Redesigning a nanobody against a bS18 acetyltransferase

The target was a [ribosomal protein bS18]-alanine N-acetyltransferase, or possibly one domain of it, from an unclassified member of candidate division Zixibacteria.

Target sequence: MCPEVEHITIERMGENDLEEVARLERLCFSDPWSKKSFEEELKHRFSIPLVVKCNTRVIGYVCLWHLYDQMEIANFAISPEHRGKGIGKMMMERVLLEAKKRGCSSVMLSVRESNLSALSLYAKSGFIEVERRKNYYRHPTEDAIIMMRNL

Starting nanobody, numbered sequentially along the chain: DVQLVESGGGLVQPGGSLRLSCAYSGSIYSNALMDWYRQAPGKERELVAGILRIAPNVADSTNYADSVKGRFTISRDSAKNTVYLQMNSLKPEDTAVYYCNALQRKYPDIYDYWGQGTQVTVSS

Backbone model:
Amino acid sequence: MCPEVEHITIERMGENDLEEVARLERLCFSDPWSKKSFEEELKHRFSIPLVVKCNTRVIGYVCLWHLYDQMEIANFAISPEHRGKGIGKMMMERVLLEAKKRGCSSVMLSVRESNLSALSLYAKSGFIEVERRKNYYRHPTEDAIIMMRNL
Amino acid sequence: DVQLVESGGGLVQPGGSLRLSCAYSGSIYSNALMDWYRQAPGKERELVAGILRIAPNVADSTNYADSVKGRFTISRDSAKNTVYLQMNSLKPEDTAVYYCNALQRKYPDIYDYWGQGTQVTVSS
Repeated sequence: MCPEVEHITIERMGENDLEEVARLERLCFSDPWSKKSFEEELKHRFSIPLVVKCNTRVIGYVCLWHLYDQMEIANFAISPEHRGKGIGKMMMERVLLEAKKRGCSSVMLSVRESNLSALSLYAKSGFIEVERRKNYYRHPTEDAIIMMRNL
Repeated sequence: DVQLVESGGGLVQPGGSLRLSCAYSGSIYSNALMDWYRQAPGKERELVAGILRIAPNVADSTNYADSVKGRFTISRDSAKNTVYLQMNSLKPEDTAVYYCNALQRKYPDIYDYWGQGTQVTVSS
């Protein structure tokens, strides 16, 4: 457990983070990205992979894709034991800053319709639903809600 | 399974116009990234233009290589499952094979689909 918010940093994901990120991914999602998927995020020119650390321990991460004038949140996670403590809002503020810095006009994402905590975070961050994608997710099969925020 | 088929290439004089079409089949999500690339002989494949649809009532996001800005226009007709590249004021340096590309997310994976290409030749 991270004792204080002042010990939390958001920095670029590196190779030394990948094992811990992959472990958190498996804890957070029923159909997780593989470690190899995160390795590829370190290489993609459009990718901006970030980790959230308490001191040296990874407690969250976000993978952003800068696509033209759009920023997509491709993956976003907070370790279960650190949820509900304002860290999600802090991560989202950094996402919006990264998008604005690059001249993006909007940010978009997809989320399982059953993920009520993520939906709440995104709604509080100014995202609105713009589409639903039937059976987008697997394991289990589930619709995605597509959300977008203008900048 | 997704297939991309380009058409509309041909021989044209400098200053002329062509309209390329990329017809796609299979299950392509509305938020797939659709690009046109080109490859001239002896050169690397380069991005020409791209279009991203976020949602039905949201304006598409587009991007253009500096060399084609103001001359080329990308557009998408989802009802016809087609992406277009309108090429105006064509120059000899636009001579290339033009490829359609789709980058599609099928969570948790990303899939990269390519067409076979269509030749555009600009010569006097």

All structures and binding outcomes described here were computed rather than measured.

The first design made the edit D35Y in the nanobody's CDR1, where the aspartate had formed a hydrogen bond with target Y68. Predicted affinity decreased sharply, and the nanobody could no longer be placed on the target with confidence. A bulky aromatic ring was probably a poor substitute for a small hydrogen-bond acceptor.

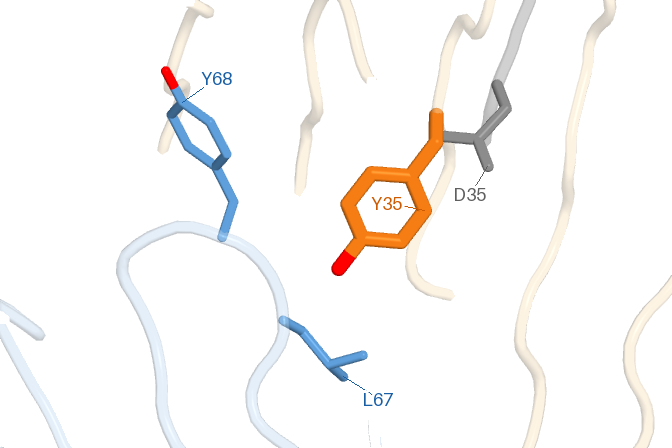
D35Y beside target L67 and Y68, with the old side chain in gray, the new one in orange and target residues in blue. In every panel, a dashed line is a polar contact in that particular model; some don't hold up in repeat predictions, and the text doesn't count them.

The second design combined D35L with I110E, replacing the hydrogen-bond partner of target Y68 and a CDR3 isoleucine that lay against target W65. It ranked far worse than the start and gave no reliable binding orientation. Leucine cannot hydrogen-bond through its side chain, and glutamate is costly to bury against an aromatic ring, so either edit could have been responsible.

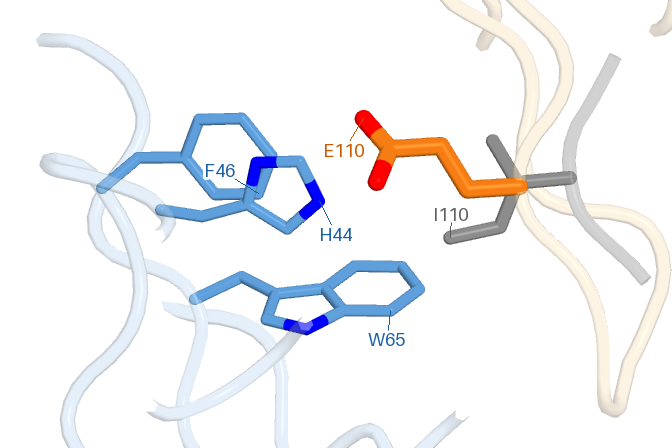
I110E with target H44, F46 and W65.

The third design introduced L33Q in CDR1, where the leucine had rested on target Y68. The result was a poorer predicted binder than the start. Its placement was uncertain, leaving no new contacts to interpret, but a polar amide may have suited this spot less well than a hydrocarbon side chain.

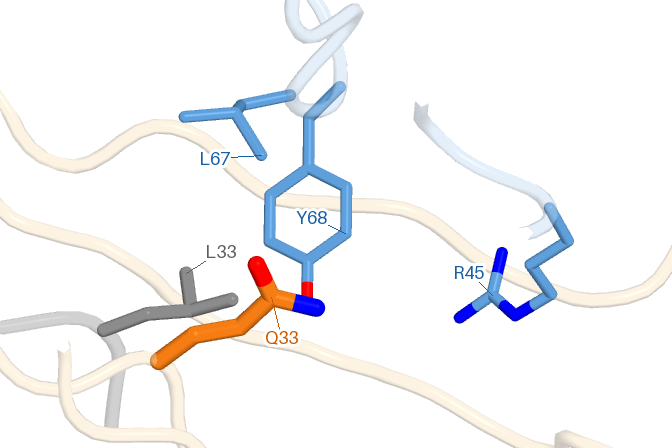
L33Q with target R45, L67 and Y68.

The fourth design carried Y29D, at a CDR1 tyrosine that had no consistent contact with the target. Predicted affinity increased greatly, and this became the current lead. The aspartate formed a salt bridge with target R133, and the nanobody shifted so that its R53 paired with target E131. In CDR3, Y107 moved from target D31 and Y136 toward W65. Complementary charges along the target's E131–R133 strand probably explained much of the gain.

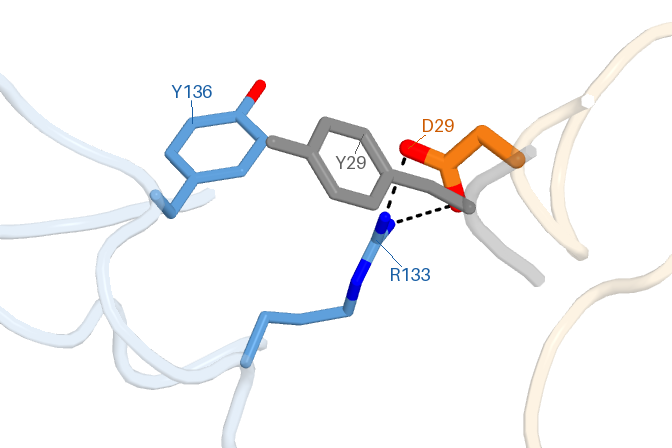
Y29D with target R133 and Y136.

The fifth design added A55G, removing a CDR2 methyl group that had touched target V130. It ranked worse than the current lead. Glycine made no lasting contact, and the nanobody shifted, with its L52 losing target Q70 and its R105 losing target L67. The loss of a small hydrophobic contact, or the extra backbone freedom of glycine, may have unsettled the loop.

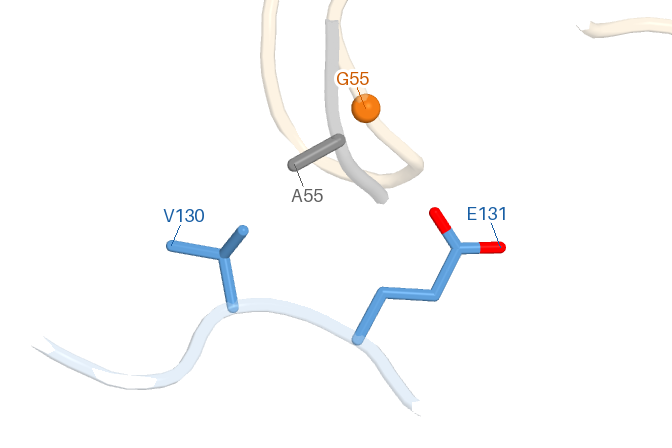
A55G with target V130 and E131.

The sixth design paired L33I with D35E, changing CDR1 residues that had respectively packed against and hydrogen-bonded to target Y68. Predicted binding was improved, and both edits joined Y29D in the current lead. The isoleucine touched target L67 as well as Y68, the glutamate kept the hydrogen bond, and nanobody L52 gained contact with Y68. Retaining each residue's chemistry while altering its shape or reach may have refined the fit, although neither edit was tested alone.

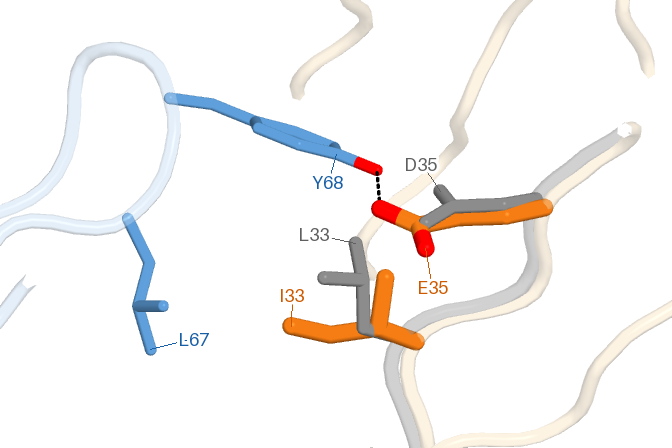
L33I and D35E with target L67 and Y68.

The seventh design combined R53D and R105G. In CDR2, R53 had formed a salt bridge with target E131 while lying near the like charge of target R133. In CDR3, R105 had lain across target W65 and L67 and paired with E72. This design was expected to be a much weaker binder than the current lead. The aspartate found no stable partner, the glycine only grazed W65, and nanobody Y107 lost its contacts with W65 and E72. The loss of the salt bridges was a likely cause, but the cost could not be divided between the edits.

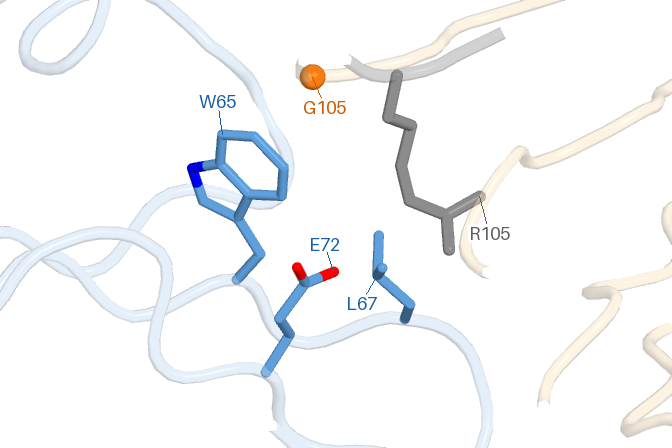
R105G with target W65, L67 and E72.

The eighth design tested I54L in CDR2, where the isoleucine had packed against target Q70 and M108. Predicted binding was essentially unchanged, and the edit was not kept. Leucine retained Q70 but not M108, suggesting that the methionine contact contributed little.

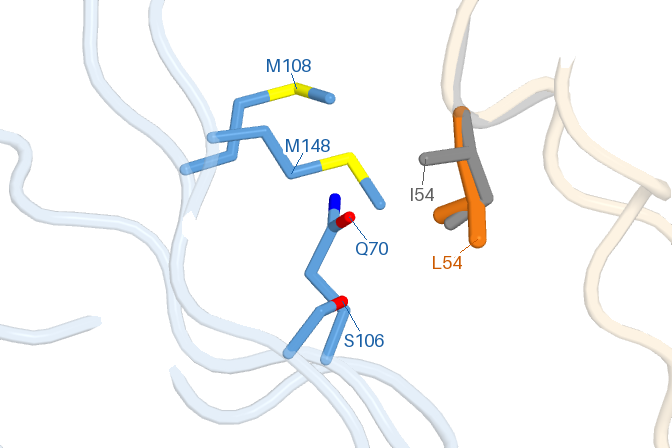
I54L with target Q70, S106, M108 and M148.

The ninth design made the edit Y107L. This CDR3 tyrosine had touched target W33, W65, E72 and A74, and had hydrogen-bonded to E72. The design ranked about level with the current lead, which stayed in place. Leucine kept only the contacts with W65 and A74. Hydrophobic bulk therefore seemed sufficient here, even without the ring and its hydroxyl group.

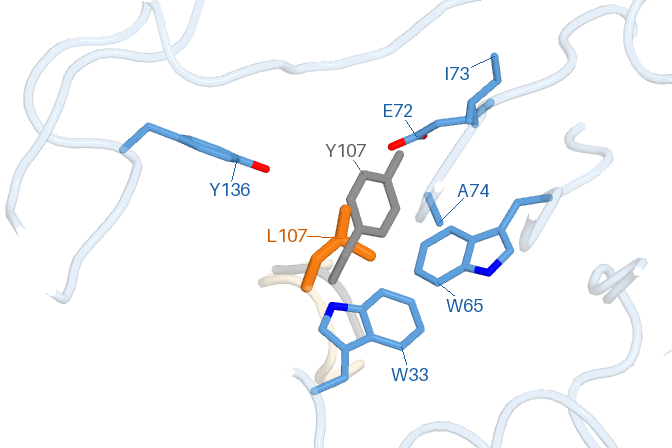
Y107L with target W33, W65, E72, I73, A74 and Y136.

The tenth design introduced R105K at the arginine that spanned target W65 and L67 and paired with E72. Predicted affinity held roughly steady, so the current lead kept its arginine. Lysine preserved the W65 contact and the salt bridge, although the L67 contact disappeared, as did a hydrogen bond from nanobody N31 to target R133. A long side chain with a positive tip appeared to supply what this position needed.

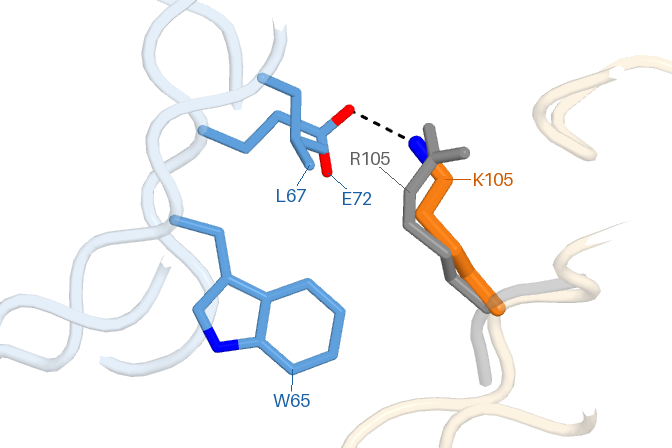
R105K with target W65, L67 and E72.

The eleventh design carried L52D in CDR2, where the leucine had nestled against target Y68 and Q70. Predicted binding was greatly reduced, and no dependable arrangement of the complex emerged. Aspartate probably sacrificed hydrophobic packing while bringing a negative charge toward a region that already held target E72.

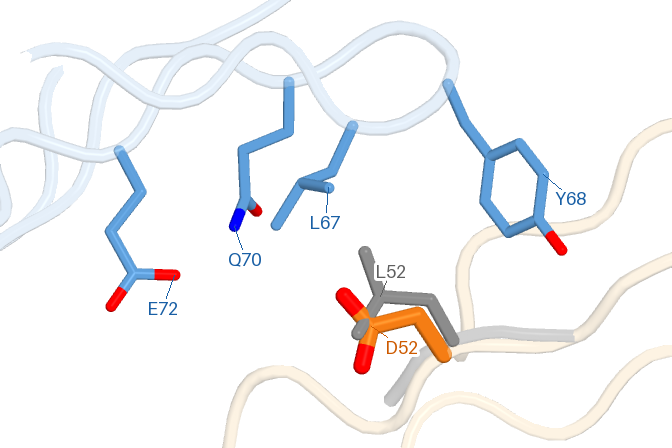
L52D with target L67, Y68, Q70 and E72.

The twelfth design tested P108K, replacing a CDR3 proline that had touched target W33 and S37. It ranked about the same as the current lead and was not adopted. Lysine stayed against W33 and added a salt bridge with target D31 and a hydrogen bond to the backbone of target P32. However, nanobody Y107 lost target W33 and W65, and nanobody R105 lost target L67, so the new polar contacts may have been offset by poorer packing nearby.

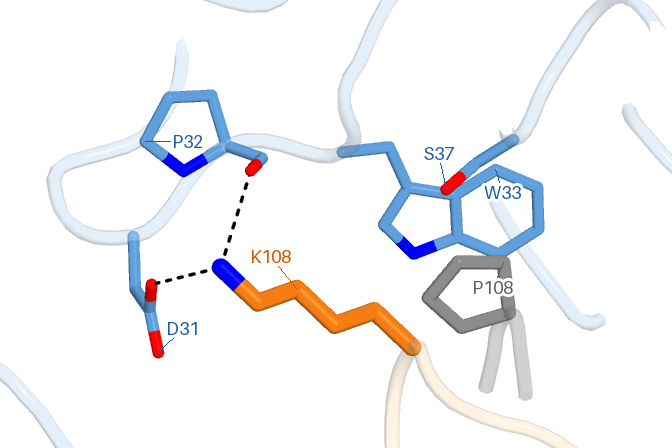
P108K with target D31, P32, W33 and S37.

The thirteenth design made the edit R105S, again replacing the partner of target W65, L67 and E72. This was a far poorer predicted binder than the current lead. Serine scarcely reached W65 and could not form the salt bridge, and nanobody Y107 also lost W65 and E72. Together with the tolerance for lysine, this pointed to a need for length and positive charge. It also suggested that R105G could have accounted for much of the seventh design's decline.

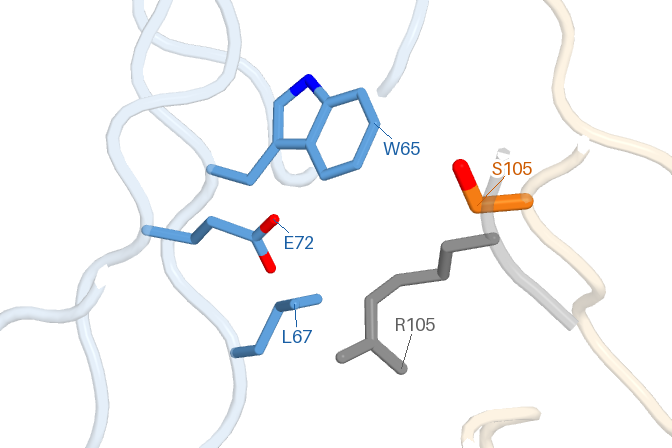
R105S with target W65, L67 and E72.

The fourteenth design introduced E35Y at the glutamate that hydrogen-bonded to target Y68. Predicted affinity decreased steeply. The tyrosine packed against Y68 without the hydrogen bond, and the nanobody shifted, separating its I33 from Y68, its R105 from target W65 and its N31 from its hydrogen-bond partner, target R133. As with D35Y, a large ring appeared unable to do the job of a carboxylate.

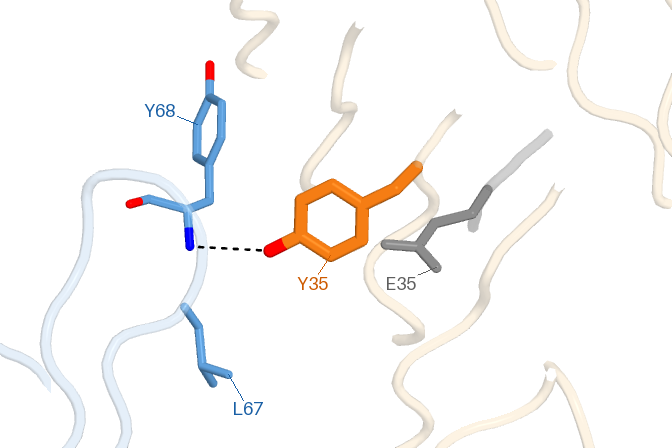
E35Y with target L67 and Y68.

The fifteenth design combined N31T with P108F. The CDR1 asparagine had packed against and hydrogen-bonded to target R133, and the proline had touched target W33 and S37. It ranked worse than the current lead. Threonine stayed against R133 but lost the hydrogen bond, while phenylalanine touched target W33 and Y137. Nanobody Y107 lost target W33 and W65. Similar losses had been tolerated in other designs, so the contacts did not reveal which edit was at fault.

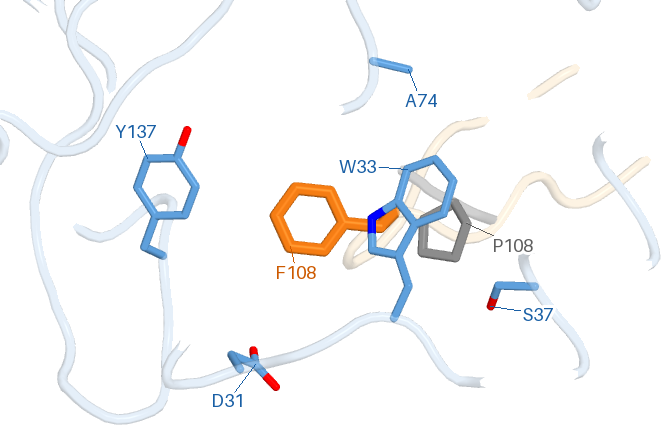
P108F with target D31, W33, S37, A74 and Y137.

The sixteenth design paired E35D with P108K, shortening the hydrogen-bond partner of target Y68 and replacing the proline beside target W33 and S37. Predicted binding was reduced relative to the current lead. Aspartate still bonded to Y68, and lysine again touched W33 and paired with target D31, though without its bond to the target P32 backbone. Because P108K alone had been neutral, the shorter acid was the likelier cause, at least in this combination.

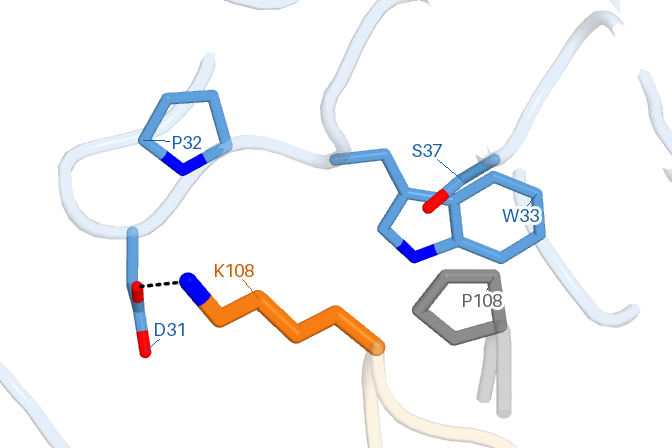
P108K, here accompanying E35D, with target D31, P32, W33 and S37.

The seventeenth design carried I54R, at the isoleucine that touched target Q70 and M108. It was expected to be a stronger binder and became the current lead. Arginine kept the Q70 contact and formed a salt bridge with target D69. The nanobody also shifted, so that its E35 formed a salt bridge and its framework Y37 a hydrogen bond with target R45, while its I33 left target Y68. Since leucine had made no difference here, the gain probably came from the added charge and the accompanying repositioning.

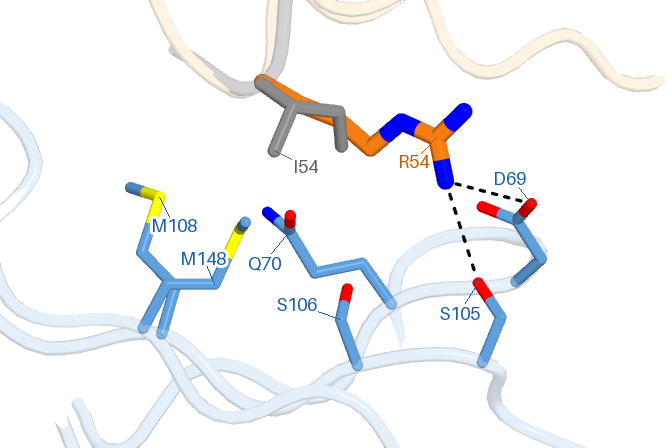
I54R with target D69, Q70, S105, S106, M108 and M148.

The seventeenth design was the best overall. It carried Y29D, L33I, D35E and I54R, had a confidently predicted interface, and ranked far better than the start.

Final nanobody: DVQLVESGGGLVQPGGSLRLSCAYSGSIDSNAIMEWYRQAPGKERELVAGILRRAPNVADSTNYADSVKGRFTISRDSAKNTVYLQMNSLKPEDTAVYYCNALQRKYPDIYDYWGQGTQVTVSS

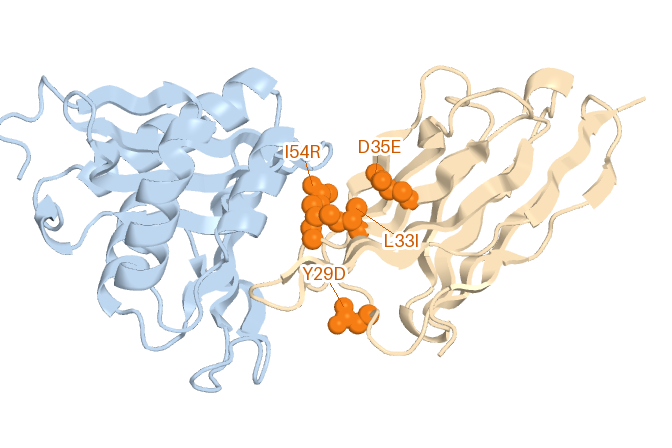
The final complex, with the target in pale blue, the nanobody in pale orange and side chains that differ from the start as orange spheres.

Taken together, the predictions favored a hydrophobic center surrounded by matched charges. At the center, nanobody I33, L52, L103 and I110 covered the patch formed by target F46, W65, L67 and Y68. Around it, the preferred residues were an acid at nanobody position 35, probably glutamate, for target Y68 and R45; arginine at 54 for target D69; and arginine or lysine at 105 for target E72. Nanobody R53 paired with target E131, though it was never changed alone, and alanine at 55 suited target V130. Aspartate at 29 gave the largest single step, although its salt bridge with target R133 was not among the final contacts.

Nanobody positions 107 and 108 were more forgiving, accepting leucine and lysine respectively with no predicted gain. The predictions argued against tyrosine at 35, glutamine at 33, aspartate at 52, glycine at 55 and a short, uncharged side chain at 105.